Researcher: An arginine, long and positively charged, stands out among the small and hydrophobic residues of one strand at this site. It belongs to a biotin/lipoyl-binding carrier protein from Actinomycetes, and the binder is a nanobody, numbered sequentially like the target.

Target sequence: MAEEVRAEIPANVLRIEVEVGQEVKAGQTLVLLESMKMEIPAVPEEPGRVARIAVAAGDVIQEGDLIAVLE

Starting nanobody: QVQLVESGGGSVQAGGSLRLSCAASGNISRILVMGWFRQAPGKEREGVAALNTESSKTYYADSVKGRFTVSLDNAKNTVYLQMNSLKPEDTALYYCAAAENVKSGNRLLIEQYDYWGQGTQVTVSA

Folding the sequences together gives this model.
């Protein structure tokens, strides 16, 4: 089943750390975010393969916005 | 496979309005970004408007901001471009585009998109 990784708070996207098709482990940084002057990694809860990336560096995102989908 | 079909183009006098439609079909559930581009004779294709399908956040070229509105009807799998206060310089072939992934912070770049329609002509006379 697909895992949707979503923003938990408003943030700026600093950089994308993975590519579509890449295998990742639980807790592996997919996207590096910035909120309140702190860098916050967006990570999956389970291992998977990156199927879709929904953000790019420079984006401003809100709570609930989709970041990535793993399958 | 995603297919995009534009409609609603035509001729109108300056100051008028047109609404373009882009019907999407095929494996469209994976589409995360949709946009409109245009190409006037002798010019490069340029981004006009775009939206994120999940959040409905919209993006516009400065030249159309305040005059054009992009929107999505999920029930019909159709994206619209409402064009108001049209000017002769808006004359162009308008293309619908879609992507499964966000590739650039600038959603108005051609490289952002994987799927393209055939285009619909908009002609604005003085």
């Amino acid at each position: 089943m697909a895992e949707e990784v979503r923003a938990e708070i408003p943030a700026n996207v600093l950089r994308i750390e993975v590519e579509v098709g890449q295998e990742v482990k639980a807790g592996q940084t997919l996207v590096l975010l910035e909120s309140m002057k702190m860098e916050i990694p967006a990570v999956p809860e389970e291992p998977g393969r990156v199927a879709r990336i929904a953000v790019a560096a420079g984006d401003v995102i809100q709570e609930g916005d989709l970041i990535a989908v793993l399958e | 496979q995603v297919q995009l079909v534009e409609s609603g183009g035509g001729s109108v006098q300056a100051g008028g309005s047109l609404r373009l439609s882009c019907a999407a079909s095929g494996n469209i559930s994976r589409i995360l970004v949709m946009g409109w581009f245009r190409q006037a004779p002798g010019k490069e294709r340029e981004g006009v408007a775009a939206l994120n399908t999940e959040s409905s956040k919209t993006y516009y070229a400065d030249s159309v901001k305040g005059r054009f509105t992009v929107s999505l009807d999920n029930a019909k799998n159709t994206v619209y471009l409402q064009m108001n206060s049209l000017k002769p310089e808006d004359t162009a072939l308008y293309y619908c585009a879609a992507a499964e992934n966000v590739k650039s912070g600038n959603r108005l770049l051609i490289e952002q998109y994987d799927y393209w329609g055939q285009g619909t002509q908009v002609t604005v006379s003085a």

How do they meet?

Modeller: Every structure and outcome here is computed, and none is measured. That arginine is the target's R52, near the binder's R30 and L32 in CDR1. CDR2 reaches the target's R6, V60 and L66, while CDR3 runs along I53 to A56 and reaches D59.

Researcher: What comes of L to M at position 32 with R to K at position 107?

Modeller: Predicted affinity falls sharply. In CDR1, L32 rests against the target's R52 and A54, and in CDR3, R107 forms a salt bridge with D59. Both substitutions are conservative, yet the variant has no reliable placement. Shape may matter, though either change could be responsible.

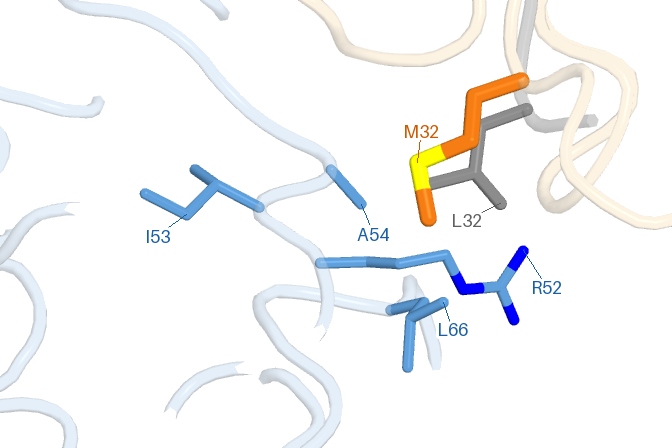
L to M at position 32 near target R52, I53, A54 and L66, with the old side chain gray, the new one orange and target residues blue. Throughout, dashed lines are the polar contacts of just the one model drawn; the text counts only contacts that most of the models share.

Researcher: And E to F at position 54 with G to R at position 105?

Modeller: This is expected to be a much weaker binder. E54 in CDR2 pairs with the target's R6 and leans on L66, while G105 in CDR3 grazes A56, A57 and D59. No dependable complex emerges. Lost charge and added bulk are both plausible causes.

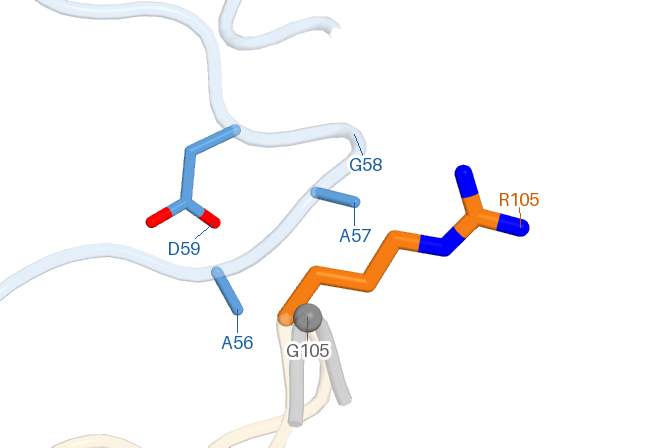
G to R at position 105, beside target A56, A57, G58 and D59.

Researcher: What about N to L at position 101?

Modeller: It is predicted to impair binding severely. N101 in CDR3 hydrogen-bonds to the backbone of the target's I53. Leucine is similar in size but has no polar group, which may explain why its binding position is uncertain.

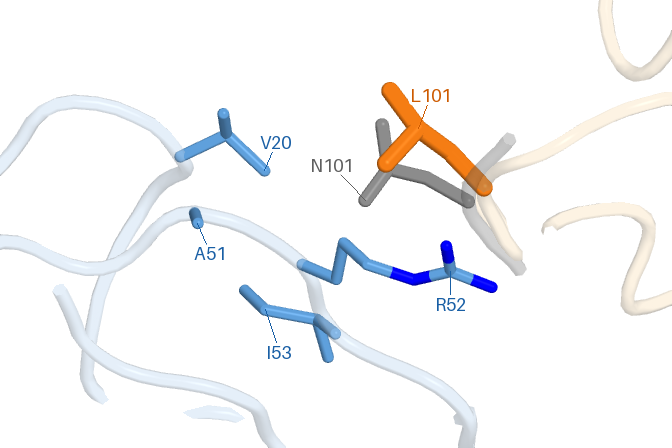
N to L at position 101, near target V20, A51, R52 and I53.

Researcher: And N to E at position 101?

Modeller: Predicted affinity falls, and again there is no trustworthy arrangement. Glutamate is polar, but it is longer than asparagine and cannot donate a hydrogen bond, so it may be a poor partner for the I53 backbone.

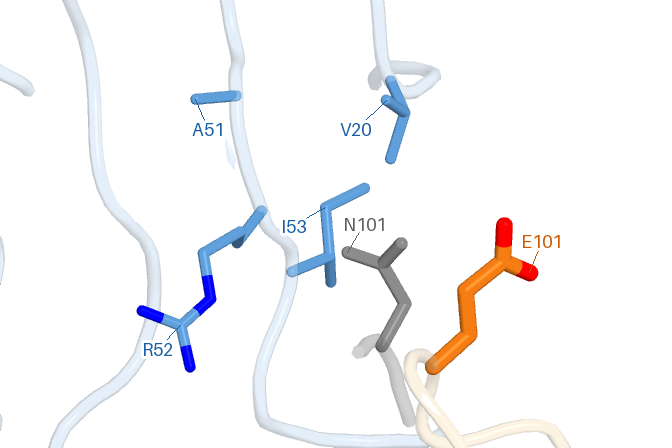
N to E at position 101, with target V20, A51, R52 and I53.

Researcher: How does R to G at position 107 fare?

Modeller: A far weaker binder is expected. Glycine removes the side chain that pairs with the target's D59, and the nanobody has no settled placement. This suggests that the salt bridge matters, although glycine may also loosen CDR3.

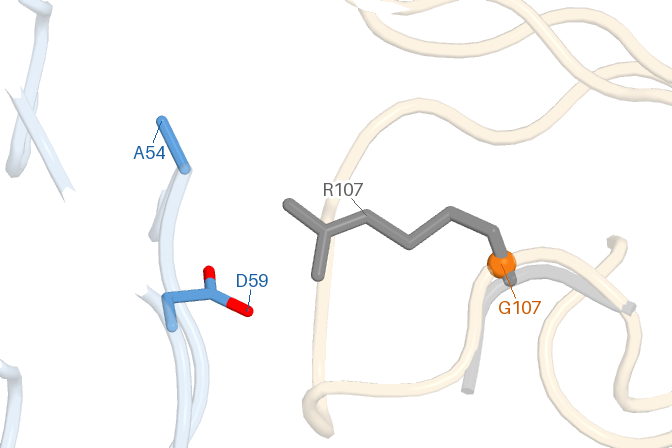
R to G at position 107, laid onto the earlier design's pose beside target A54 and D59.

Researcher: What does N to S at position 101 do?

Modeller: Predicted affinity rises. Serine keeps the hydrogen bond to the target's I53 backbone and also nestles against that residue. Given leucine and glutamate, I infer that this spot suits a small, neutral, polar side chain. This variant becomes the current lead.

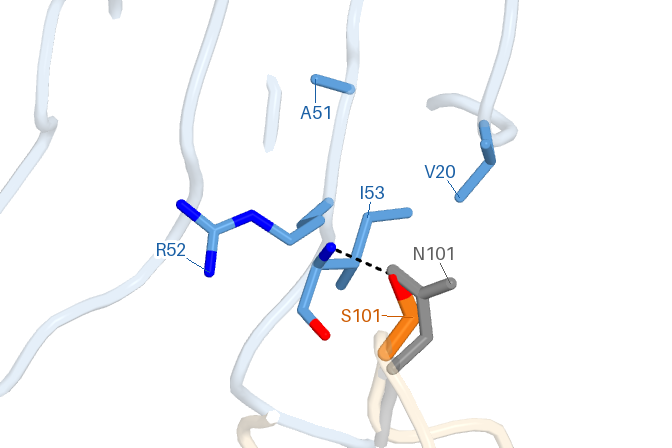
N to S at position 101, next to target V20, A51, R52 and I53.

Researcher: From there, S to V at position 101 with V to I at position 102?

Modeller: The pair is predicted to impair binding heavily. In the current lead, S101 bonds to the target's I53, and V102 pairs backbone to backbone with it while lying across A54, V55 and A56. The variant cannot be placed with confidence. Valine lacks the hydroxyl and isoleucine adds bulk, and either could disturb this close fit.

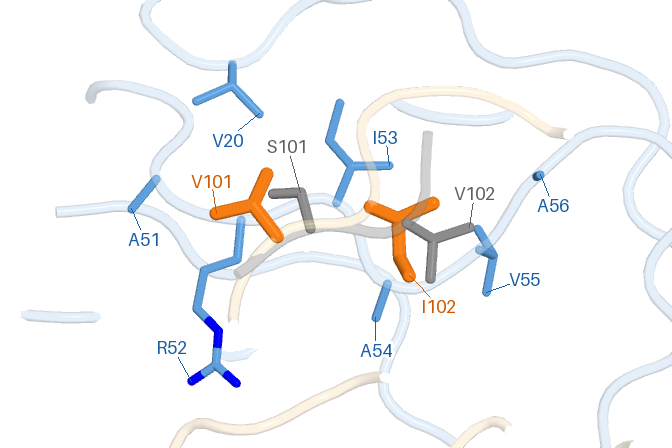
S to V at position 101 and V to I at position 102, along target V20 and A51 through A56.

Researcher: What about G to S at position 105?

Modeller: Predicted affinity is essentially unchanged. Like glycine, serine only skims the target's A56, A57 and D59, so there seems to be room for it but little to gain. The current lead keeps glycine.

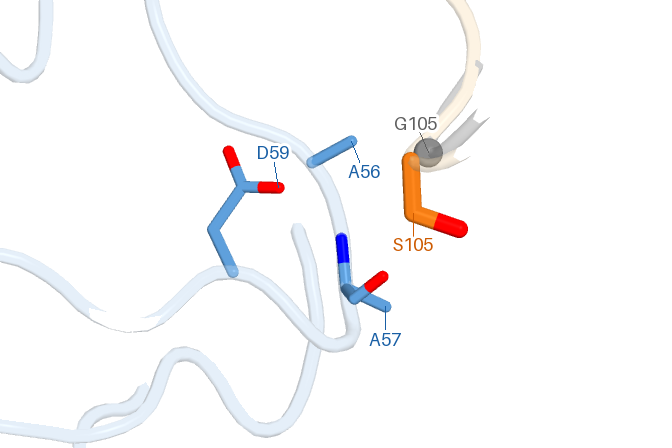
G to S at position 105, near target A56, A57 and D59.

Researcher: And E to D at position 54?

Modeller: This is expected to be a much stronger binder. Aspartate retains the salt bridge with the target's R6 and the contact with L66, and adds a hydrogen bond to the L66 backbone. The shorter side chain apparently positions its carboxylate well enough to outweigh a new closeness to the target's negative D65. It joins S101 in the current lead.

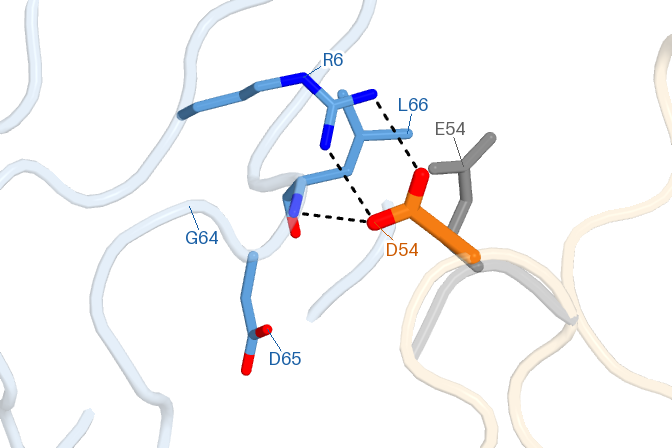
E to D at position 54, among target R6, G64, D65 and L66.

Researcher: What happens with I to M at position 31 and G to S at position 105?

Modeller: Together they are predicted to improve binding. I31 in CDR1 brushes the target's R52, whereas M31 makes no consistent contact. S105 now sits against G58. Elsewhere in CDR3, E100 settles against R52 and S101 against I53, while V102 leaves A56. The loops may be shifting, but neither substitution can take the credit: M31 is untested alone, and S105 made no difference in an earlier background. Both carry forward.

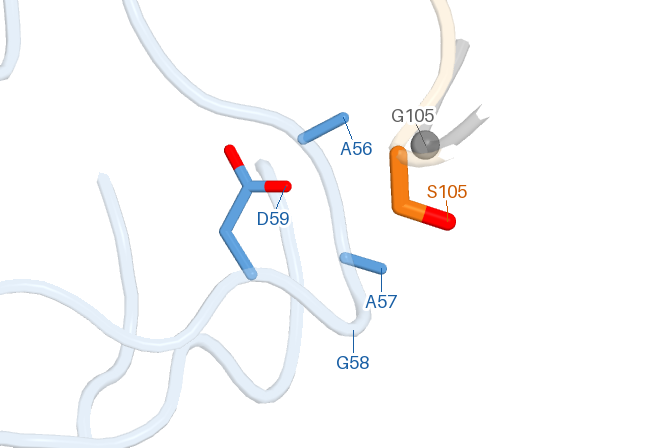
G to S at position 105, alongside target A56, A57, G58 and D59.

Researcher: How about D to F at position 54?

Modeller: Predicted affinity falls steeply. The ring lies against the target's A54 and L66, but gives up the R6 salt bridge and the L66 backbone bond. The binder's K57 also loses its hydrogen bond to the V60 backbone. R30 gains a salt bridge with the target's E71 and V102 regains A56, but these apparently cannot replace the polar contacts of CDR2.

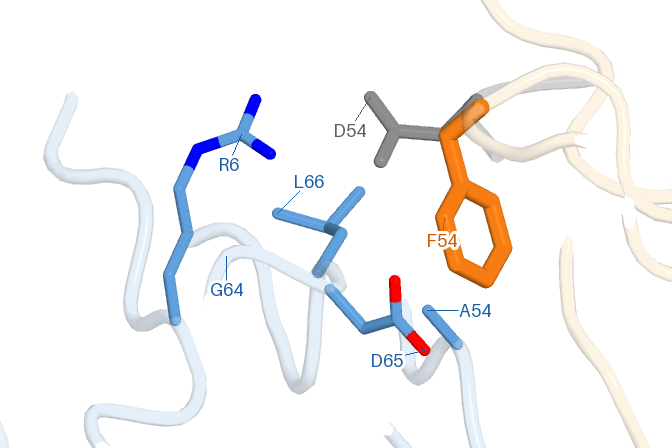
D to F at position 54, with target R6, A54, G64, D65 and L66.

Researcher: And R to K at position 30?

Modeller: Binding is predicted to stay about level. In the current lead, R30 lies against the target's R52 and shares a backbone hydrogen bond with it, despite their like charges. Lysine keeps both contacts without the close charge approach, and V102 regains A56. Either long side chain seems to serve, and R30 stays.

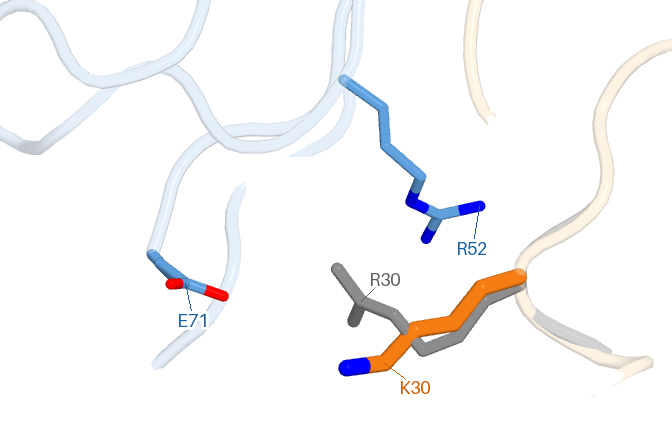
R to K at position 30, near target R52 and E71.

Researcher: What of K to Y at position 103 with S to W at position 104?

Modeller: The variant is expected to be a far weaker binder. Both original CDR3 residues make only glancing contact with the target's A56, and with the aromatics no convincing complex forms. Such light contacts do not explain the loss, though large rings might reshape the loop.

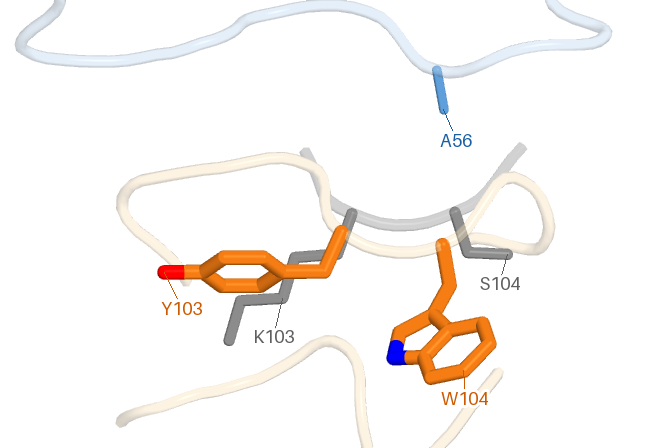
K to Y at position 103 and S to W at position 104, laid onto the earlier design's pose near target A56.

Researcher: And E to Q at position 100 with R to I at position 107?

Modeller: Predicted affinity falls a long way. E100 rests on the target's R52 and R107 pairs with D59. Both charges disappear, and the binding arrangement is left uncertain. That fits the earlier loss on removing R107, but Q100 may contribute.

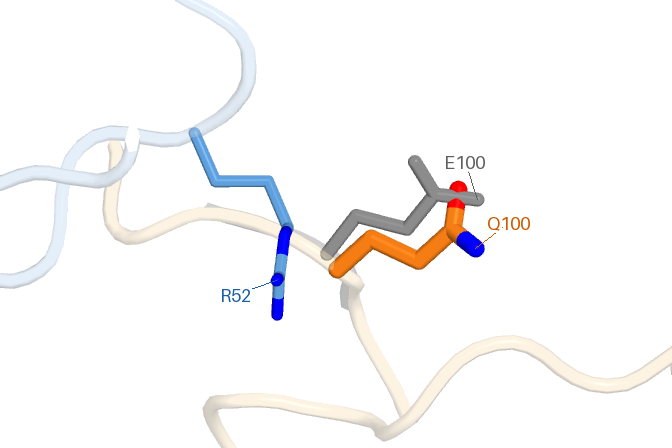
E to Q at position 100, laid onto the earlier design's pose beside target R52.

Researcher: What does S to R at position 55 give?

Modeller: Predicted affinity holds roughly steady. S55 in CDR2 hardly reaches the target's D65. Arginine forms a salt bridge with it, lies along G64 and D65, and hydrogen-bonds to the E63 backbone. The cost of desolvating and ordering a flexible side chain may cancel these gains. The current lead keeps serine.

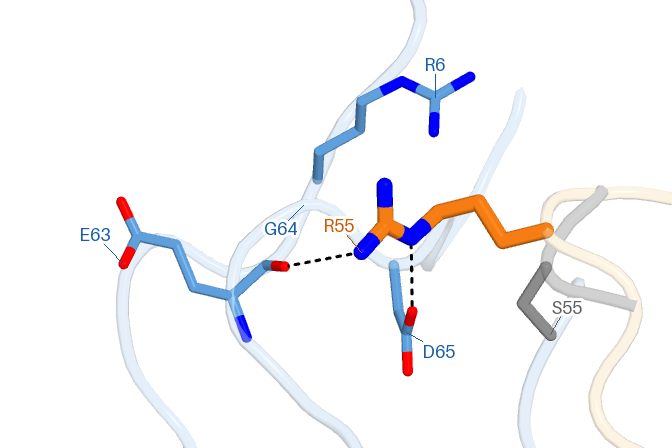
S to R at position 55, by target R6, E63, G64 and D65.

Researcher: How about R to D at position 30 with L to Y at position 32?

Modeller: This round is predicted to impair binding greatly. D30 gains a salt bridge with the target's R52 but loses the backbone bond and the packing there. Y32 keeps leucine's contacts with R52 and L66 but loses A54. S101 no longer nestles against I53, although V102 regains A56. Close fit may count for more than charge pairing here, but the two substitutions cannot be separated.

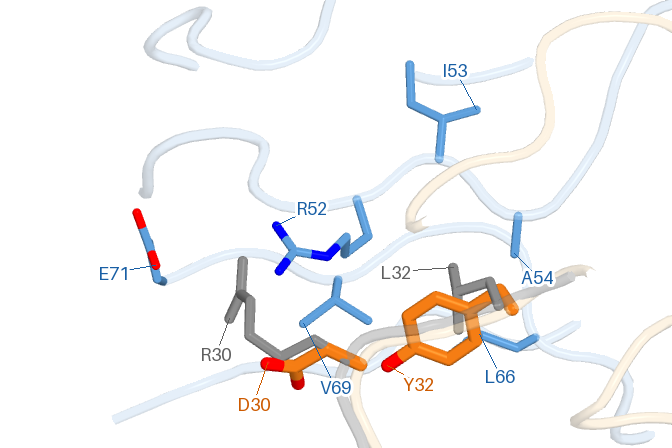
R to D at position 30 and L to Y at position 32, near target R52, I53, A54, L66, V69 and E71.

Researcher: And S to P at position 55?

Modeller: A much weaker binder is expected. Where serine only grazes the target's D65, proline presses against A54, V55 and D65. V102 regains A56, but R30 stops packing against R52 and S105 leaves G58. Since arginine is tolerated here, proline's rigid backbone is a likelier cause than size.

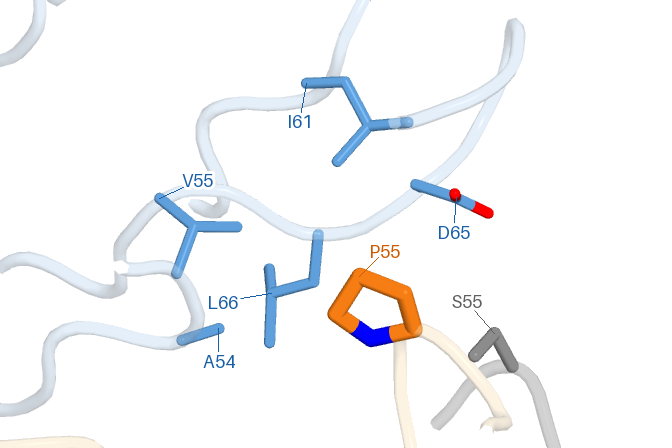
S to P at position 55, with target A54, V55, I61, D65 and L66.

Researcher: Which design comes out best overall?

Modeller: The current lead, with I to M at position 31, E to D at position 54, N to S at position 101 and G to S at position 105. Its interface is modelled confidently, and it is expected to be a much stronger binder than the start.

Final nanobody: QVQLVESGGGSVQAGGSLRLSCAASGNISRMLVMGWFRQAPGKEREGVAALNTDSSKTYYADSVKGRFTVSLDNAKNTVYLQMNSLKPEDTALYYCAAAESVKSSNRLLIEQYDYWGQGTQVTVSA

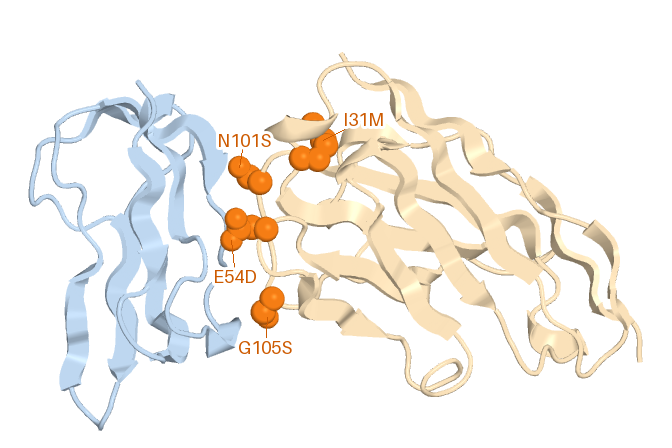
The whole final complex, with the target pale blue, the binder pale orange and side chains that differ from the start as orange spheres.

Researcher: So what does this target want from a binder?

Modeller: The predictions favor a close fit along the target's R52 to V55 strand, flanked by salt bridges. On the binder, that means a small polar serine at 101 bonding to I53, a short aspartate at 54 meeting R6 and the L66 backbone, and arginine at 107 facing D59. Arginine or lysine serves at 30. L32 and V102 supply compact hydrophobic contacts, E100 rests on R52 and K57 bonds to V60, though none of these is changed alone.

The predictions disfavor leucine or glutamate at 101, phenylalanine at 54, proline at 55 and glycine at 107, along with paired aromatics at 103 and 104. Extra contacts alone do not ensure higher predicted affinity, and the gains come in designs that preserve the backbone hydrogen bonds and salt bridges already in place.